Designing a minibinder against an SMI1/KNR4 family protein

The starting design was a 91-residue minibinder that laid its strands against a helical patch and nearby strands of the target, an SMI1/KNR4 family protein from Pseudomonadota. Its third helix reached the target's loops.

Target: MAKFELYAAEQLPQGFEFPAEIKDFAATGKHPDLGPWWFIDANSRAGKLAYSARQHDGRNLIPFAKVDDGRGDVACFDGDDLSGDPKVLMLVLDDSGRSYSFTNFSQWKAAALKDAAN

Starting design: SEEAIEELRRIAESLGGKVAEVEPGKNRTIVFLYFPNADISEVISRFQEESLKLSLKYPRARIFVWVDFDSGGDVEFGVGKFFLRRFLRRQ

Predicted complex (target, then binder):
């Protein structure tokens, strides 16, 4: 997979830091096969649209991945989490009312790997 | 399925929107629709109905339809194989 871009500092909440692991994935293009999950390039249409949608969600969401298995959910970091290991919150676009989250990037990645195994 | 995408374009245009982009991928295509001034409820209702019709016509399609409203708010529909998965979630 090719490298991808994360959102620029101007687009991020002050003090927000991406986890080191996703920064490495973005810079190198090397990451585990996450099956139906793919990382969003900030400069793509999906990246621009997901960024715009965060502004209307009411939560301070920083999108980074989307799933292609029919769910269509967008994984986002919690932009209000300034710990450097932010919580992952889901942007659910299918009007189902589903809501779920992960403690951090590693927990989301573990769930994504389970999706890949199936 | 280019036929399904063309039908989606016609539906969008009839409601005052447009296809902003079509992004192909290994396991799906994302059709991005943009509605600058549409009645959001009308567009959602129409695409709920049209997603079913198109899925019956193109059951092997693997299309996400990501709809962006200028007033904010996004919604996404499934067409073909993705329609069934989303339909079952609503049951």
């Amino acid at each position: 997979m090719a490298k991808f871009e994360l959102y620029a500092a101007e687009q991020l909440p002050q003090g927000f830091e991406f986890p080191a692991e996703i920064k490495d994935f973005a810079a190198t293009g090397k990451h585990p096969d996450l099956g139906p999950w793919w990382f969003i390039d900030a400069n793509s249409r999906a990246g621009k649209l997901a960024y715009s949608a965060r502004q209307h969600d009411g939560r301070n969401l920083i999108p980074f991945a989307k799933v292609d298995d029919g769910r269509g959910d967008v994984a986002c970091f919690d932009g209000d989490d300034l710990s450097g290991d932010p919580k992952v919150l889901m942007l659910v676009l299918d009007d189902s009312g589903r809501s779920y989250s992960f403690t951090n990037f590693s927990q989301w990645k573990a769930a994504a790997l389970k999706d890949a195994a199936n | 399925s280019e036929e399904a995408i063309e039908e989606l374009r016609r539906i969008a245009e009839s409601l005052g929107g447009k296809v902003a982009e079509v992004e192909p991928g290994k396991n799906r295509t994302i059709v991005f629709l943009y509605f600058p001034n549409a009645d959001i409820s009308e567009v959602i209702s129409r695409f709920q109905e049209e997603s079913l019709k198109l899925s019956l016509k193109y059951p092997r399609a693997r299309i996400f339809v990501w709809v962006d409203f200028d007033s904010g708010g996004d919604v996404e529909f499934g067409v073909g194989k993705f329609f069934l998965r989303r339909f079952l979630r609503r049951q």

All structures and effects on binding here were computational calls, based on how a model judged the interface, and none was measured. Every mutation was made in the binder, on the best design so far, called the baseline.

The first mutant, F32H, replaced a second-strand phenylalanine that lay against target R45, A46 and L49. Its predicted binding strength seemed lower than the baseline's. The mutant could not be placed reliably, so its contacts were unknown, but a smaller, more polar ring may have covered this largely nonpolar patch poorly.

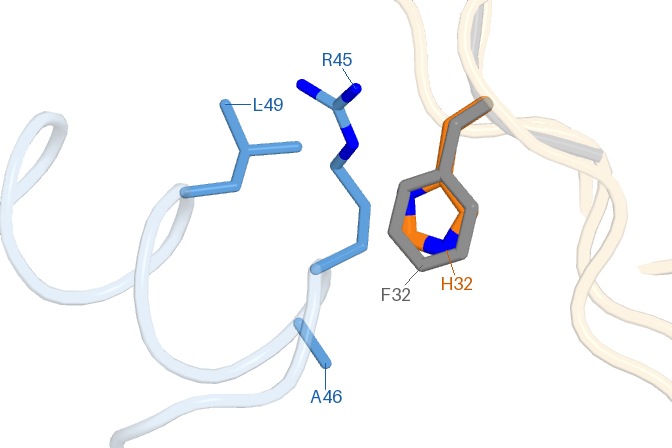
F32H laid onto the earlier pose beside target R45, A46 and L49, with the old side chain gray, the new one orange and target residues blue. Only one of the repeated predictions is pictured each time, with dashes for its possible hydrogen bonds; the discussion ignores those that don't recur across predictions.

D74L changed a fourth-strand aspartate that grazed target L49 and A53. Predicted affinity improved greatly, and the mutant became the baseline. The leucine settled against target L49 and L93, while binder R62 gained a hydrogen bond to the backbone of target D68 and binder R28 lost its salt bridge to that residue. Trading a short acid for a side chain able to pack against these leucines probably explained the gain.

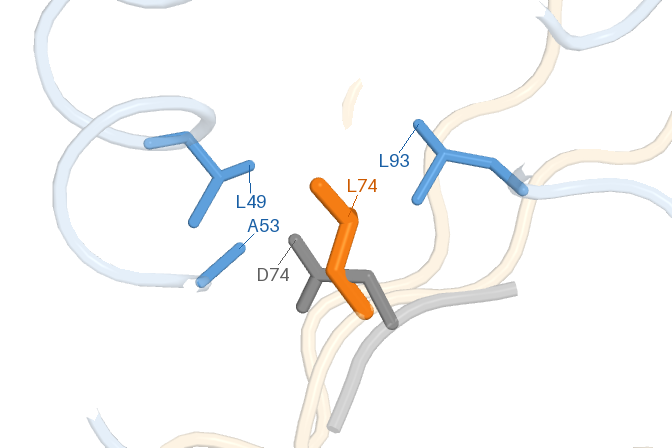
D74L with target L49, A53 and L93.

E76M, on the same strand, replaced a glutamate that formed a salt bridge with target K66 and met target L93 through packing and a backbone hydrogen bond. The computed verdict was a probable large loss in affinity. No dependable pose emerged. Methionine could not pair with the lysine's charge, which was the likely cost.

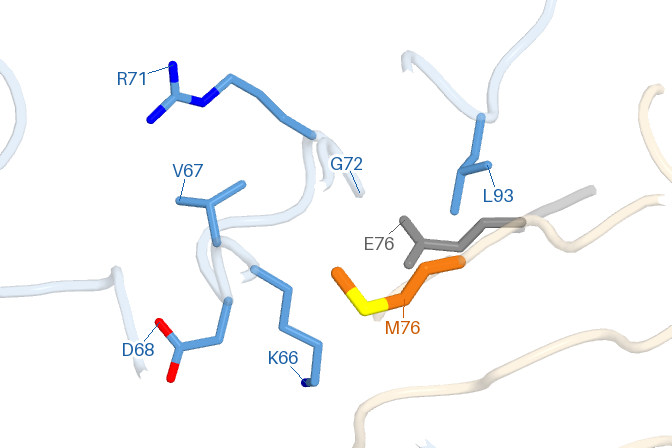
E76M with target K66, D68, L93 and their neighbors.

G73K put lysine in place of a fourth-strand glycine that only brushed target H56. Seemingly, modelled affinity was much higher than the baseline's, and the mutation was kept. The lysine lay along target H56 and formed a salt bridge with target D95, and binder R28 regained its bridge to target D68. Added reach and a complementary charge probably both helped.

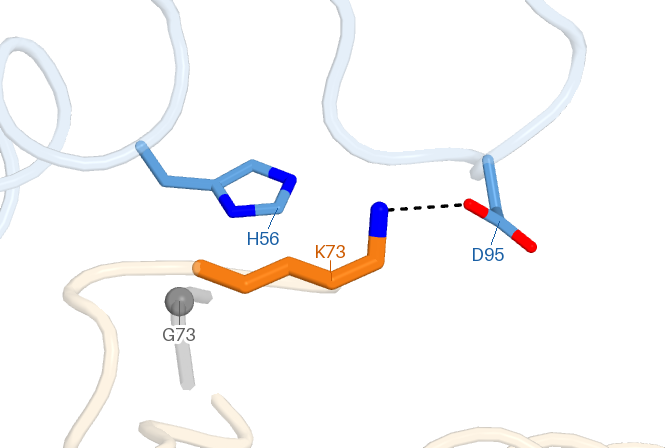
G73K with target H56 and D95.

E76K reversed the charge of the glutamate paired with target K66. Binding was expected to be far weaker than the baseline's. The lysine kept the backbone bond to target L93 and touched target G72, but the salt bridge vanished, and binder W66 lost contact with target L49 and A50. As with methionine, the missing negative charge seemed to matter.

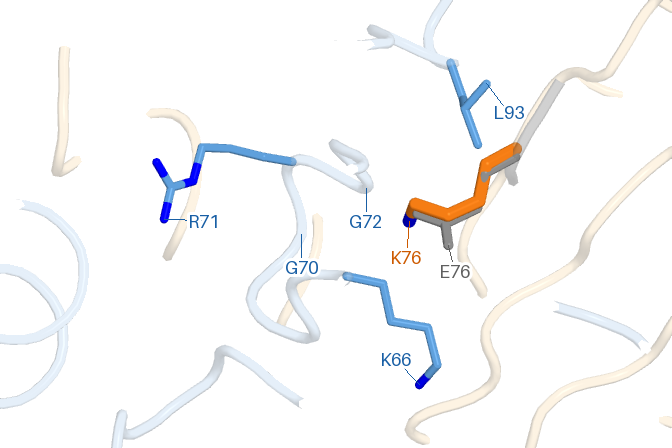
E76K with target K66, G72, L93 and nearby loop residues.

F32Y and F64Y together added hydroxyls to the ring on target R45, A46 and L49 and to a third-strand ring on target D68. In the model, the pair hurt binding badly. Binder Y32 hydrogen-bonded to the backbone of target A46, and binder Y64 to target D68, whose salt bridge passed from binder R28 to R62. The new bonds may not have repaid the cost of taking polar groups out of water, though this mutant alone could not assign blame.

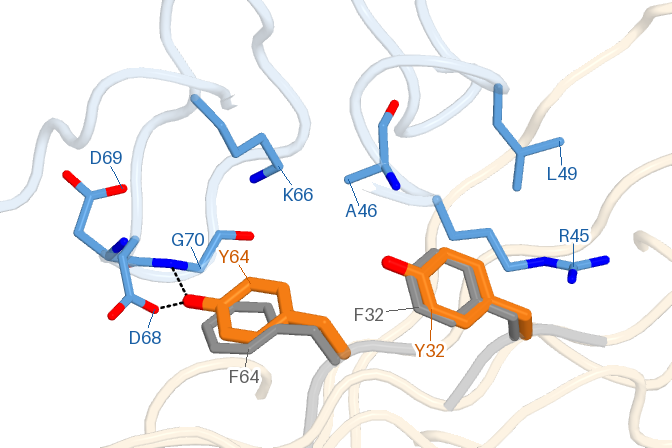
F32Y and F64Y with target residues including R45, A46, L49 and D68.

E21K and E76S replaced the first-strand glutamate bridged to target R45 and the one bridged to target K66. Computed binding strength seemed far below the baseline's. The binder shifted, both bridges disappeared, and its K73 left target H56, although the serine hydrogen-bonded to target K66. Lost charge pairing was a plausible cause, with each mutation's share unknown.

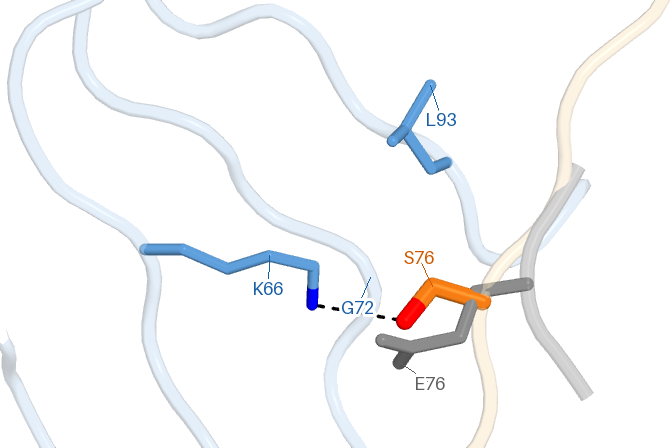
E76S with target K66, G72 and L93.

F32Q put a flexible amide where the ring covered target R45, A46 and L49. Predicted affinity diminished against the baseline. Of that patch, glutamine touched only L49, while binder E23 picked up target R45. As with histidine, the result suggested that a broad, mostly nonpolar ring fitted better.

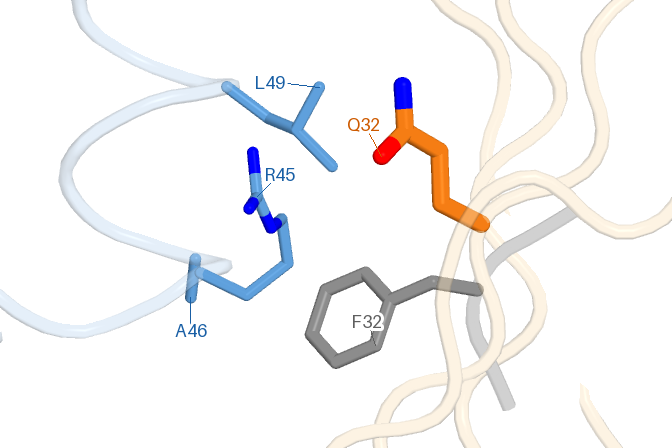
F32Q with target R45, A46 and L49.

R62F replaced the loop arginine that hydrogen-bonded to the backbone of target D68. The prediction read as a probable loss in affinity. Phenylalanine scarcely reached that aspartate, and its inability to donate the hydrogen bond likely contributed.

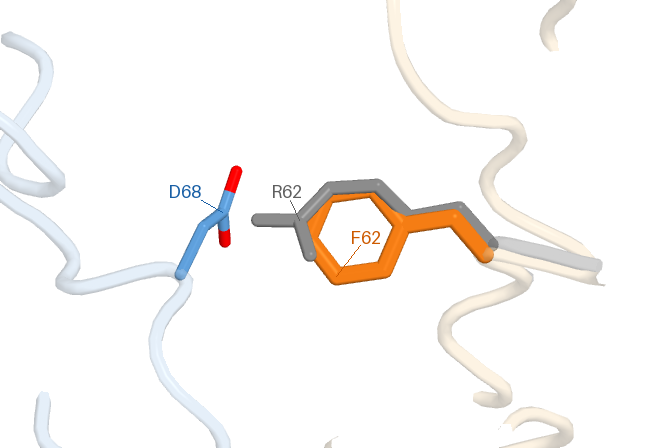
R62F with target D68.

S71T and R90D changed a loop serine that skimmed target Q55 and H56, and a third-helix arginine that touched target S96 and held target D94 by a salt bridge and a bond to its backbone. Modelled affinity was seemingly lower than the baseline's. Threonine remained at the margin, and aspartate found no lasting partner. Losing the hold on D94 was a reasonable explanation, but neither mutation was tested alone.

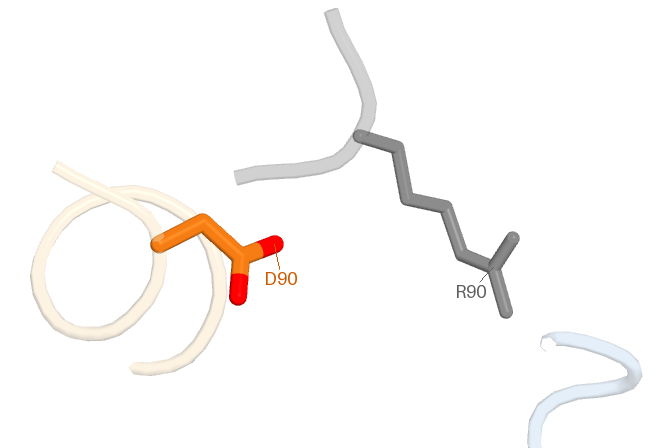
R90D, with the old binder laid onto the new pose and no target residue near enough to draw.

K73S and R90H replaced the basic residues paired with target D95 and D94, respectively. Binding was expected to be weaker than the baseline's. Serine still touched target H56, but histidine made no steady contact, and both salt bridges were gone. Taken together, the changes suggested that this acidic loop preferred long, positive partners.

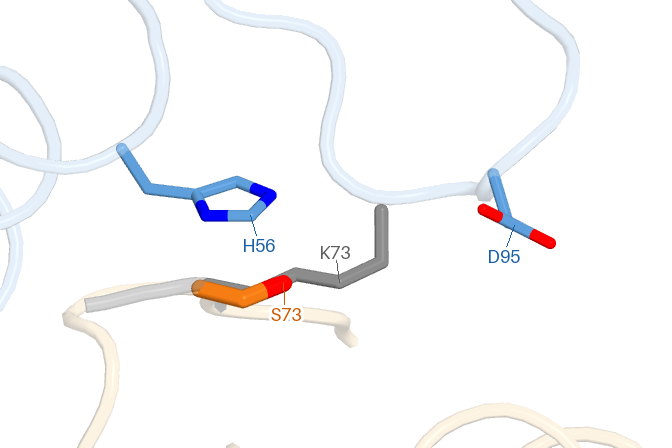
K73S with target H56 and D95.

I30L and F82E altered a second-strand isoleucine that hardly reached target W38 and a third-helix phenylalanine resting on target G70. The pair helped predicted binding, and both entered the baseline. Leucine packed against target W38, glutamate lay against target D69, and binder W66 gained contact with target V74. Better nonpolar packing may have helped, but the mutations were not separated, and the contacts offered no clear benefit from placing one acid beside another.

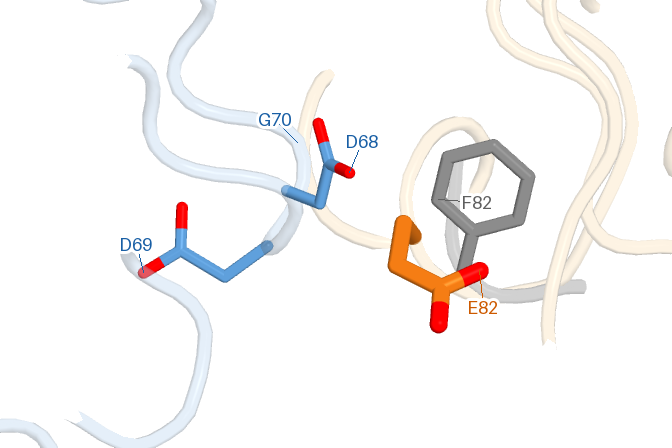
F82E with target D68, D69 and G70.

V31I enlarged a second-strand valine that had no persistent target contact. Predicted binding strength seemed level with the baseline's, and the mutation was not kept. Isoleucine also stayed clear of the target, which probably explained the tie, although binder R90 regained a salt bridge to target D94.

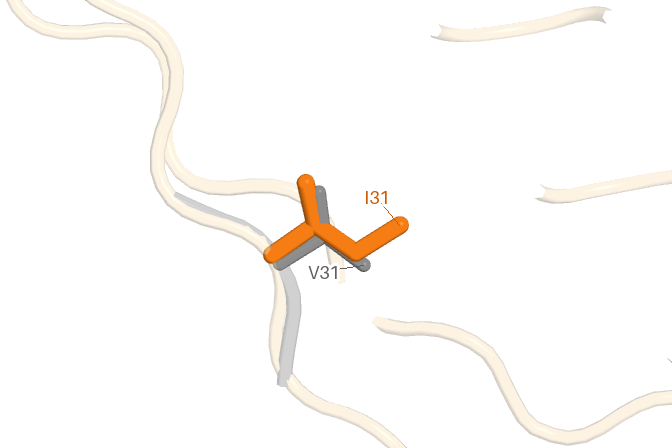
V31I, with no target residue near enough to draw.

R28K and L74K changed the loop arginine bridged to target D68 and the leucine on target L49 and L93. Computed affinity was about retained, and the baseline stood. Binder K28 kept the bridge, while binder K74 lay along target L49, S52 and A53 and hydrogen-bonded to that serine. Lysine's long hydrocarbon stem may have substituted for leucine as the original aspartate could not, though opposing effects of the two mutations remained possible.

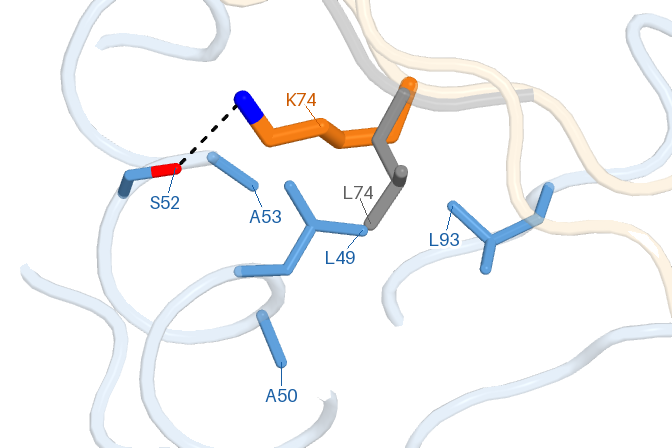
L74K with target L49, A50, S52, A53 and L93.

R28N and R86Y replaced that same loop arginine and a third-helix arginine that bonded to the backbone of target G70 and touched target D94. The computed call was a probable loss in affinity. Asparagine hydrogen-bonded to target D68, and tyrosine packed on target G70, R71 and D94, with hydrogen bonds to target D94 and R98. These neutral contacts perhaps could not replace positive charge near acidic loops.

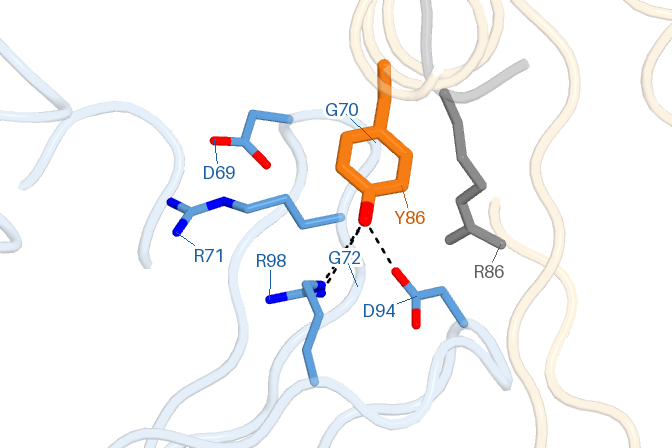
R86Y with target residues including G70, R71, D94 and R98.

F32Y alone added a hydroxyl to the ring on target R45, A46 and L49. It neither helped nor hurt predicted binding appreciably and was not kept. Tyrosine covered the same patch, supporting the value of a large ring. This pointed to F64Y, or the combination, as the earlier double mutant's problem, although the baseline had since changed.

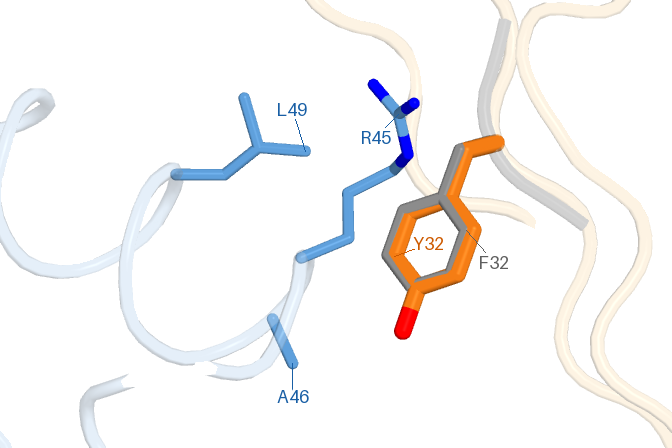
F32Y with target R45, A46 and L49.

The best design overall carried I30L, G73K, D74L and F82E. It had a confidently modelled interface and was predicted to bind far better than the start.

Final design: SEEAIEELRRIAESLGGKVAEVEPGKNRTLVFLYFPNADISEVISRFQEESLKLSLKYPRARIFVWVDFDSGKLVEFGVGKEFLRRFLRRQ

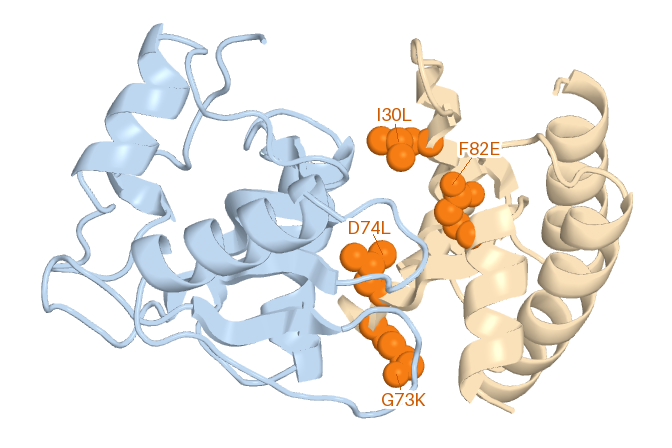
The final complex, with the target pale blue, the binder pale orange and side chains that differ from the start as orange spheres.

The predictions favored a nonpolar center with matched charges around it. At binder position 32, phenylalanine or tyrosine suited target R45, A46 and L49. Position 74 did best with hydrocarbon to lay on target L49, from leucine or possibly lysine. Binder W66 spanned the center but was never varied, and binder L30, on target W38, was favored together with E82.

Among the charges, the clearest preferences were glutamate at binder position 76 for target K66 and lysine at 73 for target H56 and D95. Arginine at 62 was also favored, as, on the weaker evidence of double mutants, were basic residues at 28, 86 and 90 facing the target's acidic loops. The predictions argued against histidine or glutamine at binder position 32, aspartate at 74, loss of the acid at 76, and tyrosines at both 32 and 64. New hydrogen bonds did not make up for lost salt bridges in the mutants at positions 28 and 76.